Engineer: The target is a putative quinol monooxygenase from Streptomyces. Its sequence is MSVYVTTELKTRPEHTEQAVNKLREALPESLDHDGCEAIHLRRDQDDPTHIVSFTQWASRRDYENYLKWRTETGFMDEMDELFTDPQSITYFDTITGTTR

The starting binder is a nanobody, numbered sequentially rather than by an antibody scheme: EVQLVESGGGLVQPGGSLRLSCAASGFGFDFYAMSWVRQAPGKGLEWVATISPSGGETDYVDSVKGRFTISRDNAKKSLYLQMNSLRAEDTAVYYCARLSTRDEPFKYRGQGTLVTVSS

The predicted pose of the binder on its target:
Amino acid sequence: MSVYVTTELKTRPEHTEQAVNKLREALPESLDHDGCEAIHLRRDQDDPTHIVSFTQWASRRDYENYLKWRTETGFMDEMDELFTDPQSITYFDTITGTTR
Amino acid sequence: EVQLVESGGGLVQPGGSLRLSCAASGFGFDFYAMSWVRQAPGKGLEWVATISPSGGETDYVDSVKGRFTISRDNAKKSLYLQMNSLRAEDTAVYYCARLSTRDEPFKYRGQGTLVTVSS
């Protein structure tokens, strides 16, 4: 059963474009990682430094393997320099969904 | 800036227990796997245990399996090591580490807390 994972990121204002560009460039490789099903990167309309990643994974273990890989390659260290606040992760099960 | 502060070390008799704590700040604690590593007098760093970002998966060096338990509290940005059935060979400075690259996996660590297991 798929797990939905959100990550909330807060960029330093002077590094917002750099952070968005690095995330955008990373998405194809992230989507190709084992168990990744979908990625949507969104910006808060009221705060351009507030970025949220909405992702869908085959399992929570797959997401954590992905984080391990990003840490080992140095990506996490590079991104950490661009943020003002600790990033946060939330893991969700689906209750229900509707669409038109 | 990454800050990691270990506490809870002390002198304990063989067979005793200690609980180590690590307070983390300056980074997204929830994003990182965390480890305890130790350095016995005159030795290099030895990996002890690792815990996944969510806390759902743990791994231990064989010599501490069944005696040590790694845990984390992401709300408090804290990492813990419960050490039971302590032995003289567990004597070391214990460090809390945020995992990093393959070449420098324990680059980010604190100043350490001394654990001495002695009669």
């Amino acid at each position: 059963m798929s797990v939905y994972v959100t990550t909330e990121l807060k960029t330093r204002p002077e590094h917002t474009e750099q952070a968005v560009n690095k995330l955008r460039e990373a998405l194809p490789e992230s989507l190709d990682h084992d168990g990744c099903e979908a990625i949507h990167l969104r910006r808060d309309q009221d705060d351009p430094t507030h970025i949220v990643s909405f992702t869908q994974w085959a399992s929570r273990r797959d997401y954590e393997n992905y984080l391990k890989w990003r840490t080992e390659t140095g990506f996490m260290d590079e991104m950490d320099e661009l943020f003002t606040d600790p990033q946060s992760i939330t893991y969700f099960d689906t209750i229900t969904g509707t669409t038109r | 800036e990454v800050q990691l502060v270990e506490s809870g070390g002390g002198l304990v008799q063989p067979g005793g227990s200690l609980r180590l704590s690590c307070a983390a700040s300056g980074f997204g604690f929830d994003f990182y796997a965390m480890s305890w590593v130790r350095q016995a007098p005159g030795k290099g760093l030895e990996w002890v245990a690792t815990i996944s970002p969510s806390g759902g998966e743990t791994d231990y060096v064989d010599s501490v399996k069944g005696r040590f338990t790694i845990s984390r509290d992401n709300a408090k940005k804290s990492l813990y090591l419960q050490m039971n059935s302590l032995r003289a060979e567990d004597t070391a400075v214990y460090y809390c580490a945020r995992l990093s690259t393959r070449d420098e996996p324990f680059k980010y660590r604190g100043q350490g807390t001394l654990v001495t297991v002695s009669s």

Where does it sit?

Analyst: Against a helical stretch and neighboring strands. In CDR1, binder Phe31 lies among target Thr7, Met76, Gln87, Ser88 and Ile89. CDR2 meets target Arg61, Glu64 and Leu67, while Arg98 in CDR3 forms salt bridges with target Asp77 and Asp80. All structures and binding changes here are computed, with no measurement to confirm them.

Engineer: Call the best design so far the parent sequence. True or false: compared with it, Gly28Tyr + Ser52His + Ser54Asp changes binding very little.

Analyst: False; predicted binding deteriorates. Gly28 in CDR1 and Ser52 in CDR2 only graze the target, but binder Ser54 hydrogen-bonds to target Glu64, which an aspartate might repel. The mutant has no reliable pose, and no single edit can take the blame.

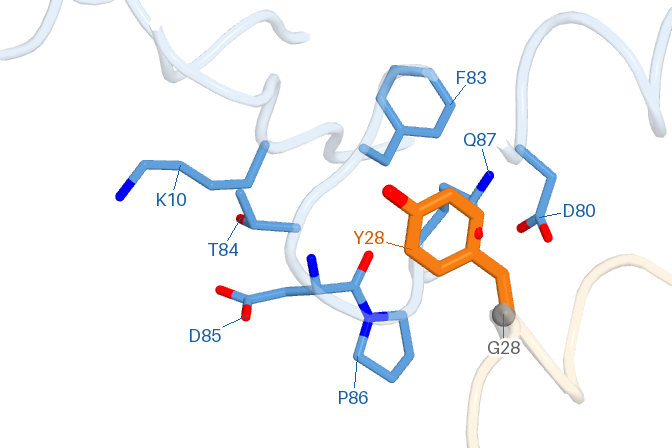
Gly28Tyr overlaid on the parent pose near target Asp80, Pro86 and Gln87, with the old residue gray, the new orange and the target blue. Each close-up shows one of several predicted models, with close polar atoms joined by dashes; only those that persist from model to model count as bonds in the text.

Engineer: Say whether Ser54Glu + Leu99Ile + Thr101Val raises binding.

Analyst: It doesn't; it is predicted to lower it. In the parent sequence, CDR3 residues Leu99 and Thr101 just brush the target around Thr71. Another acid near target Glu64 is a suspect, but the edits come together and their new contacts are uncertain.

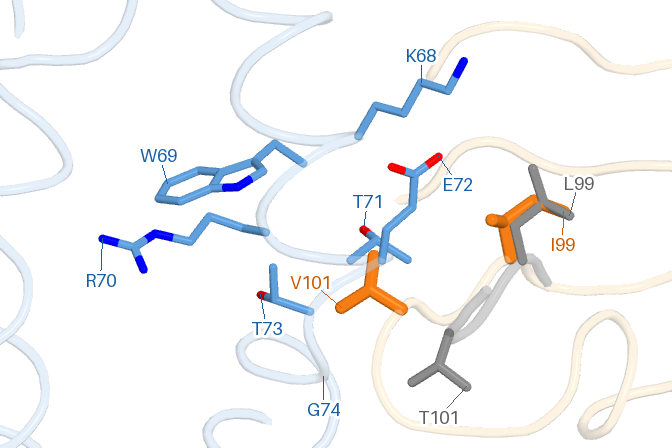
Leu99Ile + Thr101Val overlaid on the parent pose near target Lys68, Thr71, Glu72 and Gly74.

Engineer: Consider Pro53Asn. Does it raise, lower or preserve binding?

Analyst: Lowers it, by prediction. This CDR2 proline rests against target Glu64 and Leu67. The mutant cannot be placed with confidence, but asparagine plausibly gives up both a nonpolar surface and the ring that restrains the loop.

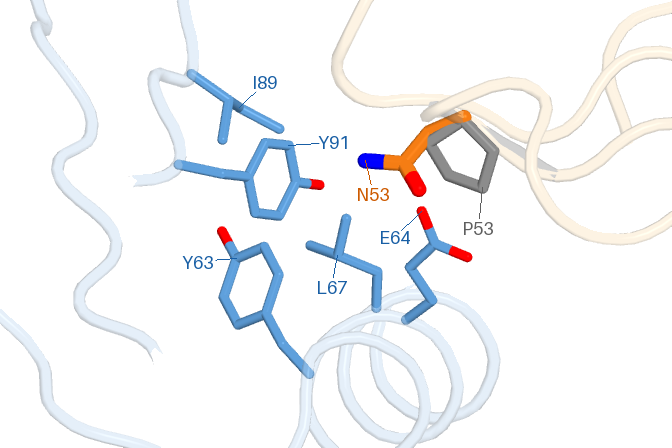
Pro53Asn overlaid on the parent pose near target Glu64, Leu67 and Tyr91.

Engineer: Would you expect Phe31His to help the binder engage the target?

Analyst: No, it is expected to hinder engagement. The binder's phenyl ring covers a patch that includes target Met76 and Ile89. Histidine is smaller and more polar, so it probably suits those greasy side chains less well, though its placement is unresolved.

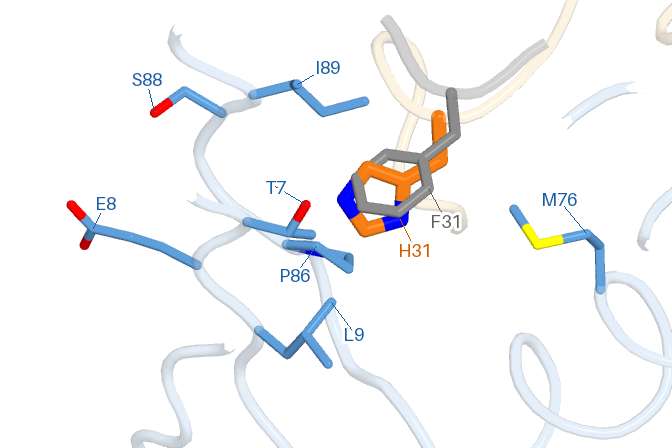
Phe31His with target Thr7, Met76, Ser88 and Ile89.

Engineer: Tell me whether Ser54Asp alone affects binding.

Analyst: It seems to: modelled binding weakens. Binder Ser54 hydrogen-bonds to target Glu64 through both side chain and backbone. No dependable pose emerges for aspartate, but exchanging a hydroxyl donor for a negative charge beside a carboxylate is a likely cost. This edit hurts even without its earlier companions.

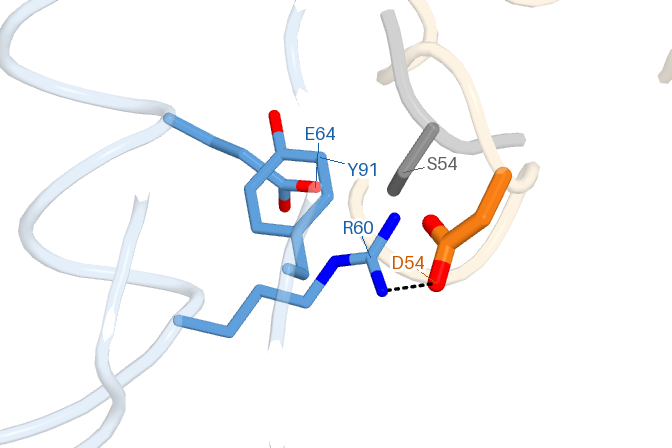
Ser54Asp with target Arg60, Glu64 and Tyr91.

Engineer: Would the Arg102Asn mutant be expected to bind less well than the parent sequence?

Analyst: No, comparable binding is predicted. Arg102 in CDR3 hardly reaches target Glu72, whereas asparagine settles against it. Meanwhile binder Phe31 loses contact with target Ser88. These small changes may offset each other, and the edit is not kept.

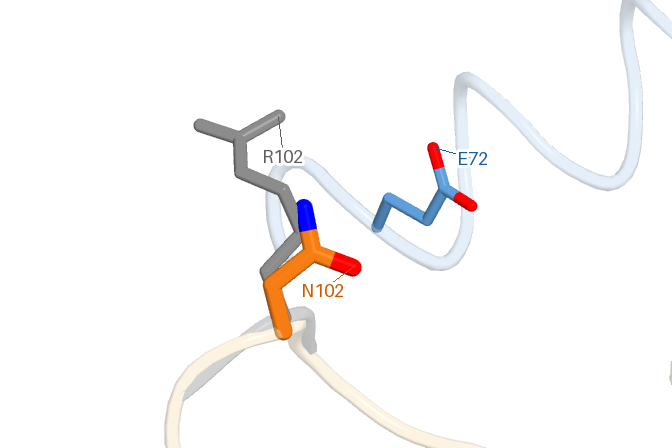
Arg102Asn with target Glu72.

Engineer: True or false: Gly28Trp changes binding very little.

Analyst: False; computed binding deteriorates. Binder Gly28 skims target Asp80, Pro86 and Gln87, and where tryptophan would sit is unclear. There may be too little room for a ring, or CDR1 may need glycine's backbone freedom. Either would fit the earlier mutant with tyrosine here.

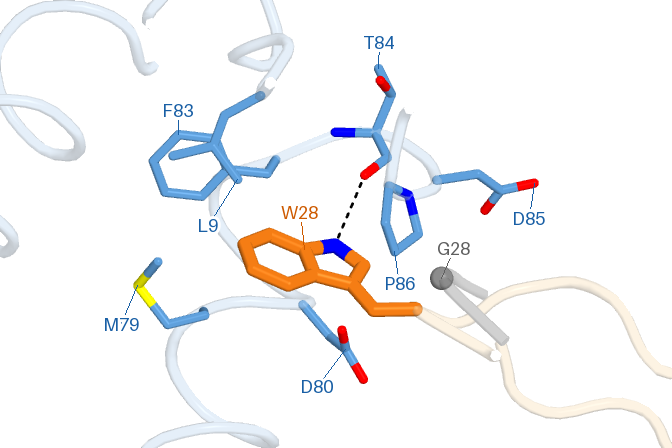
Gly28Trp with target Asp80, Phe83 and Pro86.

Engineer: Say whether Ala33Trp raises binding.

Analyst: It does, and the predicted gain is large. Ala33 in CDR1 has no consistent target contact. Tryptophan lies against target Glu64 and Lys68 and hydrogen-bonds to the Glu64 backbone. Its indole seems to fill unused space, covering the carbon stems of charged side chains while supplying a donor.

CDR3 changes too: binder Leu99 now meets target Lys68 and Thr71, and binder Arg102 gains a backbone-to-backbone hydrogen bond with target Glu72, although binder Ser100 loses its bond to target Asp77. This mutant becomes the parent sequence.

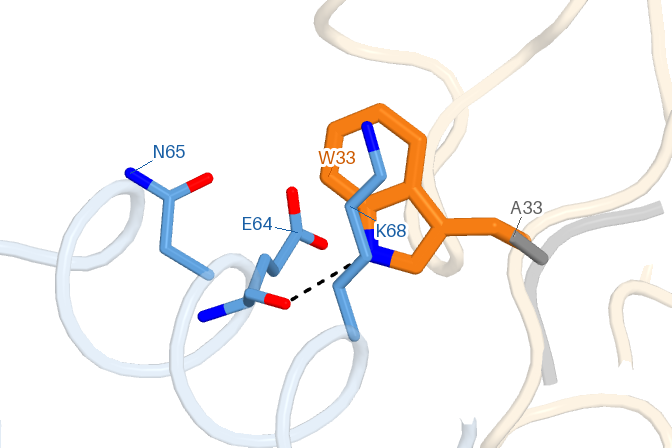
Ala33Trp with target Glu64, Asn65 and Lys68.

Engineer: Consider Pro53Glu. Does it raise, lower or preserve binding?

Analyst: Lowers it sharply, in the prediction. Proline's fit against target Glu64 and Leu67 is exchanged for a flexible acid near another acid. Repulsion and a looser loop are reasonable guesses, with no trustworthy pose to check them against.

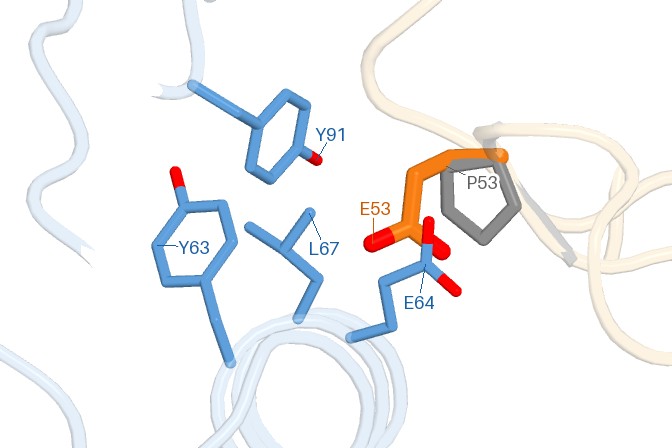
Pro53Glu overlaid on the parent pose near target Tyr63, Glu64 and Leu67.

Engineer: Would you expect Ser52Lys to help engagement?

Analyst: No, it is predicted to hinder it severely. In this parent sequence, binder Ser52 hydrogen-bonds to target Glu64. A positive charge there sounds attractive, but lysine may be too long for a space that suits serine. The mutant's geometry remains uncertain.

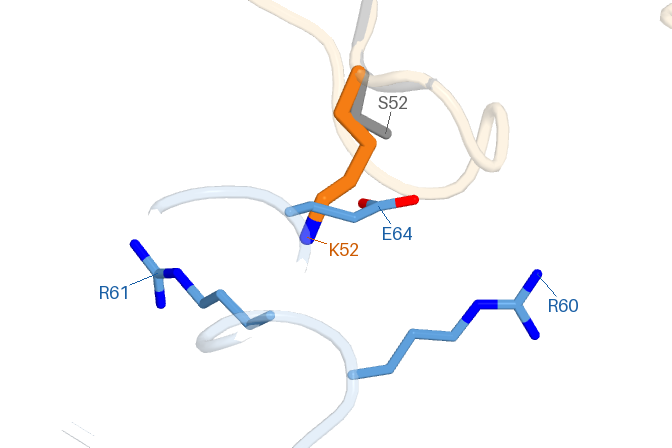
Ser52Lys overlaid on the parent pose near target Arg60, Arg61 and Glu64.

Engineer: Tell me whether Arg102His affects binding.

Analyst: It doesn't appear to, as modelled. Binder Arg102 now has both a salt bridge and a backbone hydrogen bond with target Glu72. Histidine loses the bridge but keeps the backbone bond and leans on Glu72, while binder Glu57 gains packing against target Arg61. The charge looks dispensable, but the parent sequence stays.

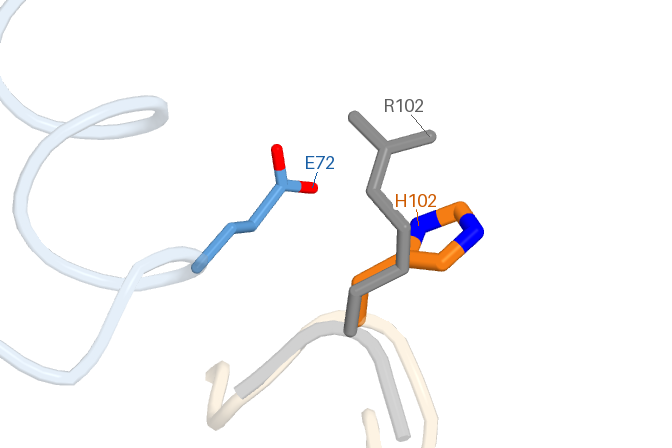
Arg102His with target Glu72.

Engineer: Would Tyr32Leu be expected to give weaker binding?

Analyst: Yes, weaker binding is predicted. Tyr32 in CDR1 spans target Thr71 and Met76, while leucine scarcely reaches Thr71. Binder Phe31 also loses its packing with target Thr7, Met76 and Ser88. Added contacts from binder Glu57 and Leu99 apparently don't compensate, suggesting that the ring both covers the target and positions its neighbor.

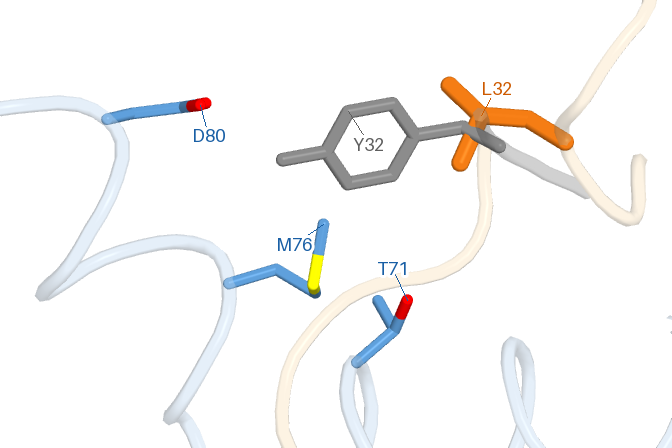
Tyr32Leu with target Thr71, Met76 and Asp80.

Engineer: True or false: Asp30Leu + Ser100Gly + Thr101Arg changes binding very little.

Analyst: False; predicted binding improves. In CDR1, Asp30 only grazes target Ile89, whereas leucine nestles against Ser88 and Ile89, plausibly a better nonpolar match. In CDR3, position 100 remains marginal, and Arg101 rests on target Gly74, which threonine merely brushes.

Elsewhere, binder Phe31 trades target Ser88 for Leu9, binder Tyr32 hydrogen-bonds to target Asp80, and framework Lys77 forms a salt bridge with target Asp85. No edit can be credited alone, and all three enter the parent sequence.

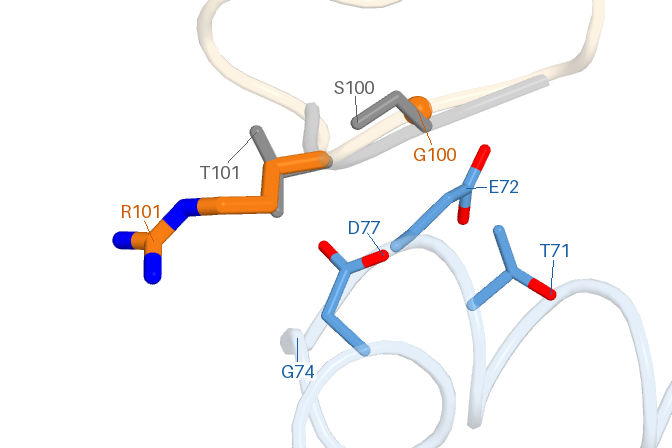
Ser100Gly + Thr101Arg with target Thr71, Glu72, Gly74 and Asp77.

Engineer: Say whether Pro53Glu raises binding in this parent sequence.

Analyst: It doesn't; computed binding falls. Glutamate keeps proline's contacts with target Glu64 and Leu67 and adds a hydrogen bond to target Tyr91, while binder Ser52 and Ser54 gain some packing. However, binder Glu53 and Glu57 both sit close to the negative charge of target Glu64, and binder Ser54 loses its backbone bond to it. Those costs seem to dominate.

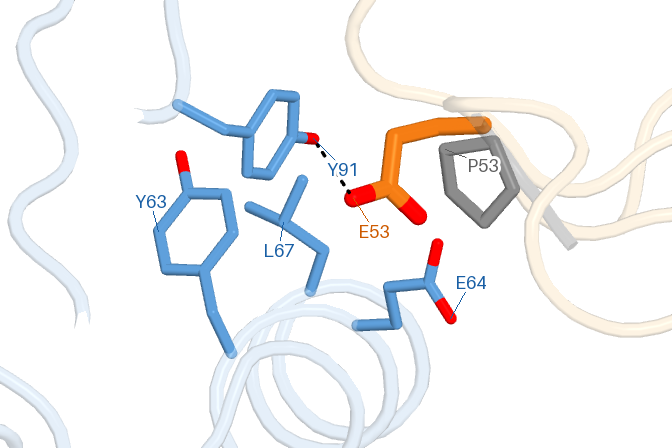
Pro53Glu with target Glu64, Leu67 and Tyr91.

Engineer: Consider Pro53His. Does it raise, lower or preserve binding?

Analyst: Lowers it, as modelled. Histidine retains proline's partners, adds target Tyr63 and hydrogen-bonds to target Tyr91. Binder Ser54 also touches Tyr91, but again loses its backbone bond to target Glu64. Since asparagine, glutamate and histidine all fare worse, charge alone is an inadequate explanation; proline probably holds the loop in a useful shape.

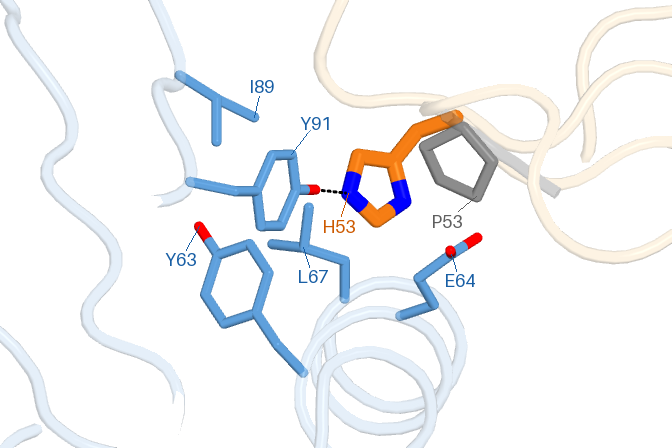
Pro53His with target Tyr63, Glu64, Leu67 and Tyr91.

Engineer: Would you expect Tyr32Phe to help engagement?

Analyst: No, predicted engagement seems unaffected. Phenylalanine gives up the hydrogen bond to target Asp80 but still covers Thr71 and Met76. Set beside the leucine result, this suggests that the ring matters more than the hydroxyl. Tyrosine stays.

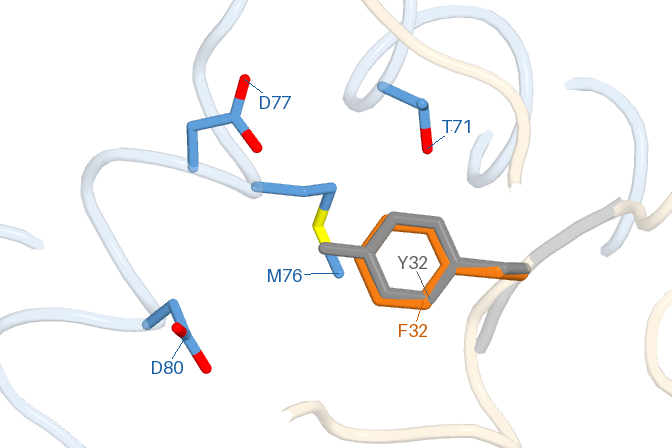
Tyr32Phe with target Thr71, Met76 and Asp80.

Engineer: Tell me whether Ser54Gly affects binding.

Analyst: It doesn't appear to in the prediction. Glycine loses serine's side-chain hydrogen bonds to target Arg60 and Glu64 but keeps the backbone bond to Glu64, which may matter more. Binder Leu30, Phe31 and Lys77 also lose contact with target Ile89, Leu9 and Asp85, respectively. The contacts don't explain why that costs so little. The edit is not carried forward.

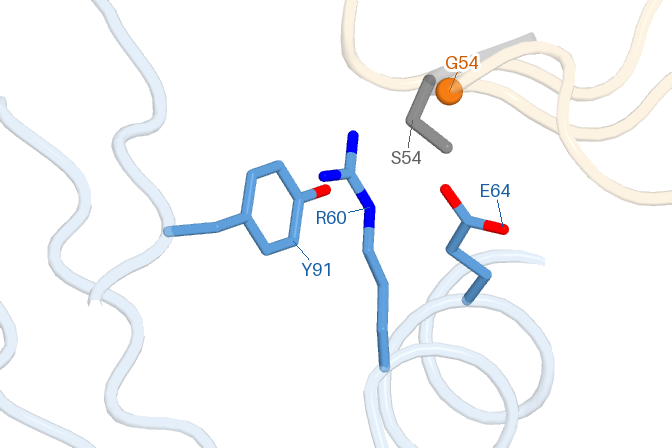
Ser54Gly with target Arg60, Glu64 and Tyr91.

Engineer: Which design ranks best overall?

Analyst: The one carrying Asp30Leu + Ala33Trp + Ser100Gly + Thr101Arg. It is predicted to bind far better than the start, with moderate confidence in the modelled interface. Its sequence is EVQLVESGGGLVQPGGSLRLSCAASGFGFLFYWMSWVRQAPGKGLEWVATISPSGGETDYVDSVKGRFTISRDNAKKSLYLQMNSLRAEDTAVYYCARLGRRDEPFKYRGQGTLVTVSS

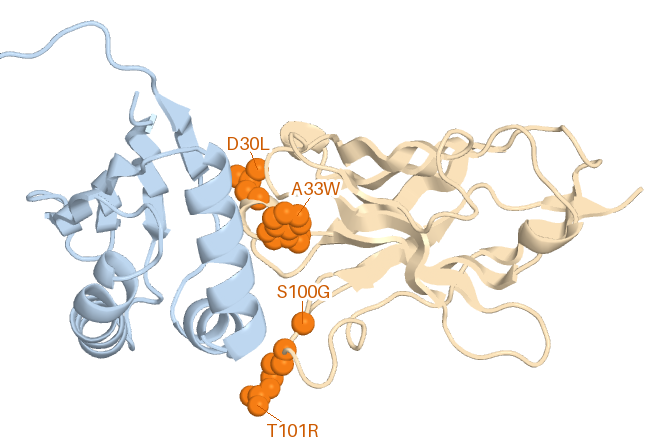
The whole final complex, with the target pale blue, the binder pale orange and side chains that differ from the start as orange spheres.

Engineer: What does this target want from a binder?

Analyst: The predictions favor an aromatic CDR1: phenylalanine at 31 against target Met76 and Ile89, tyrosine or phenylalanine at 32 over target Thr71 and Met76, and tryptophan at 33, the clearest single gain, against target Glu64 and Lys68. Binder Leu30, Gly100 and Arg101 are favored as a set.

Around target Glu64, they favor a compact CDR2, with serine at 52, proline at 53, and serine or glycine at 54 preserving the backbone hydrogen bond. In CDR3, Leu99 covers target Lys68 and Thr71, while position 102 tolerates other polar side chains. Binder Glu57, Lys77 and Arg98 pair with target Arg61, Asp85 and Asp77, though no edit tests those salt bridges directly.

The predictions disfavor acids at binder positions 53 and 54, lysine at 52, bulky rings at 28, histidine at 31 and leucine at 32. They also disfavor every replacement tried for Pro53, even those that add contacts.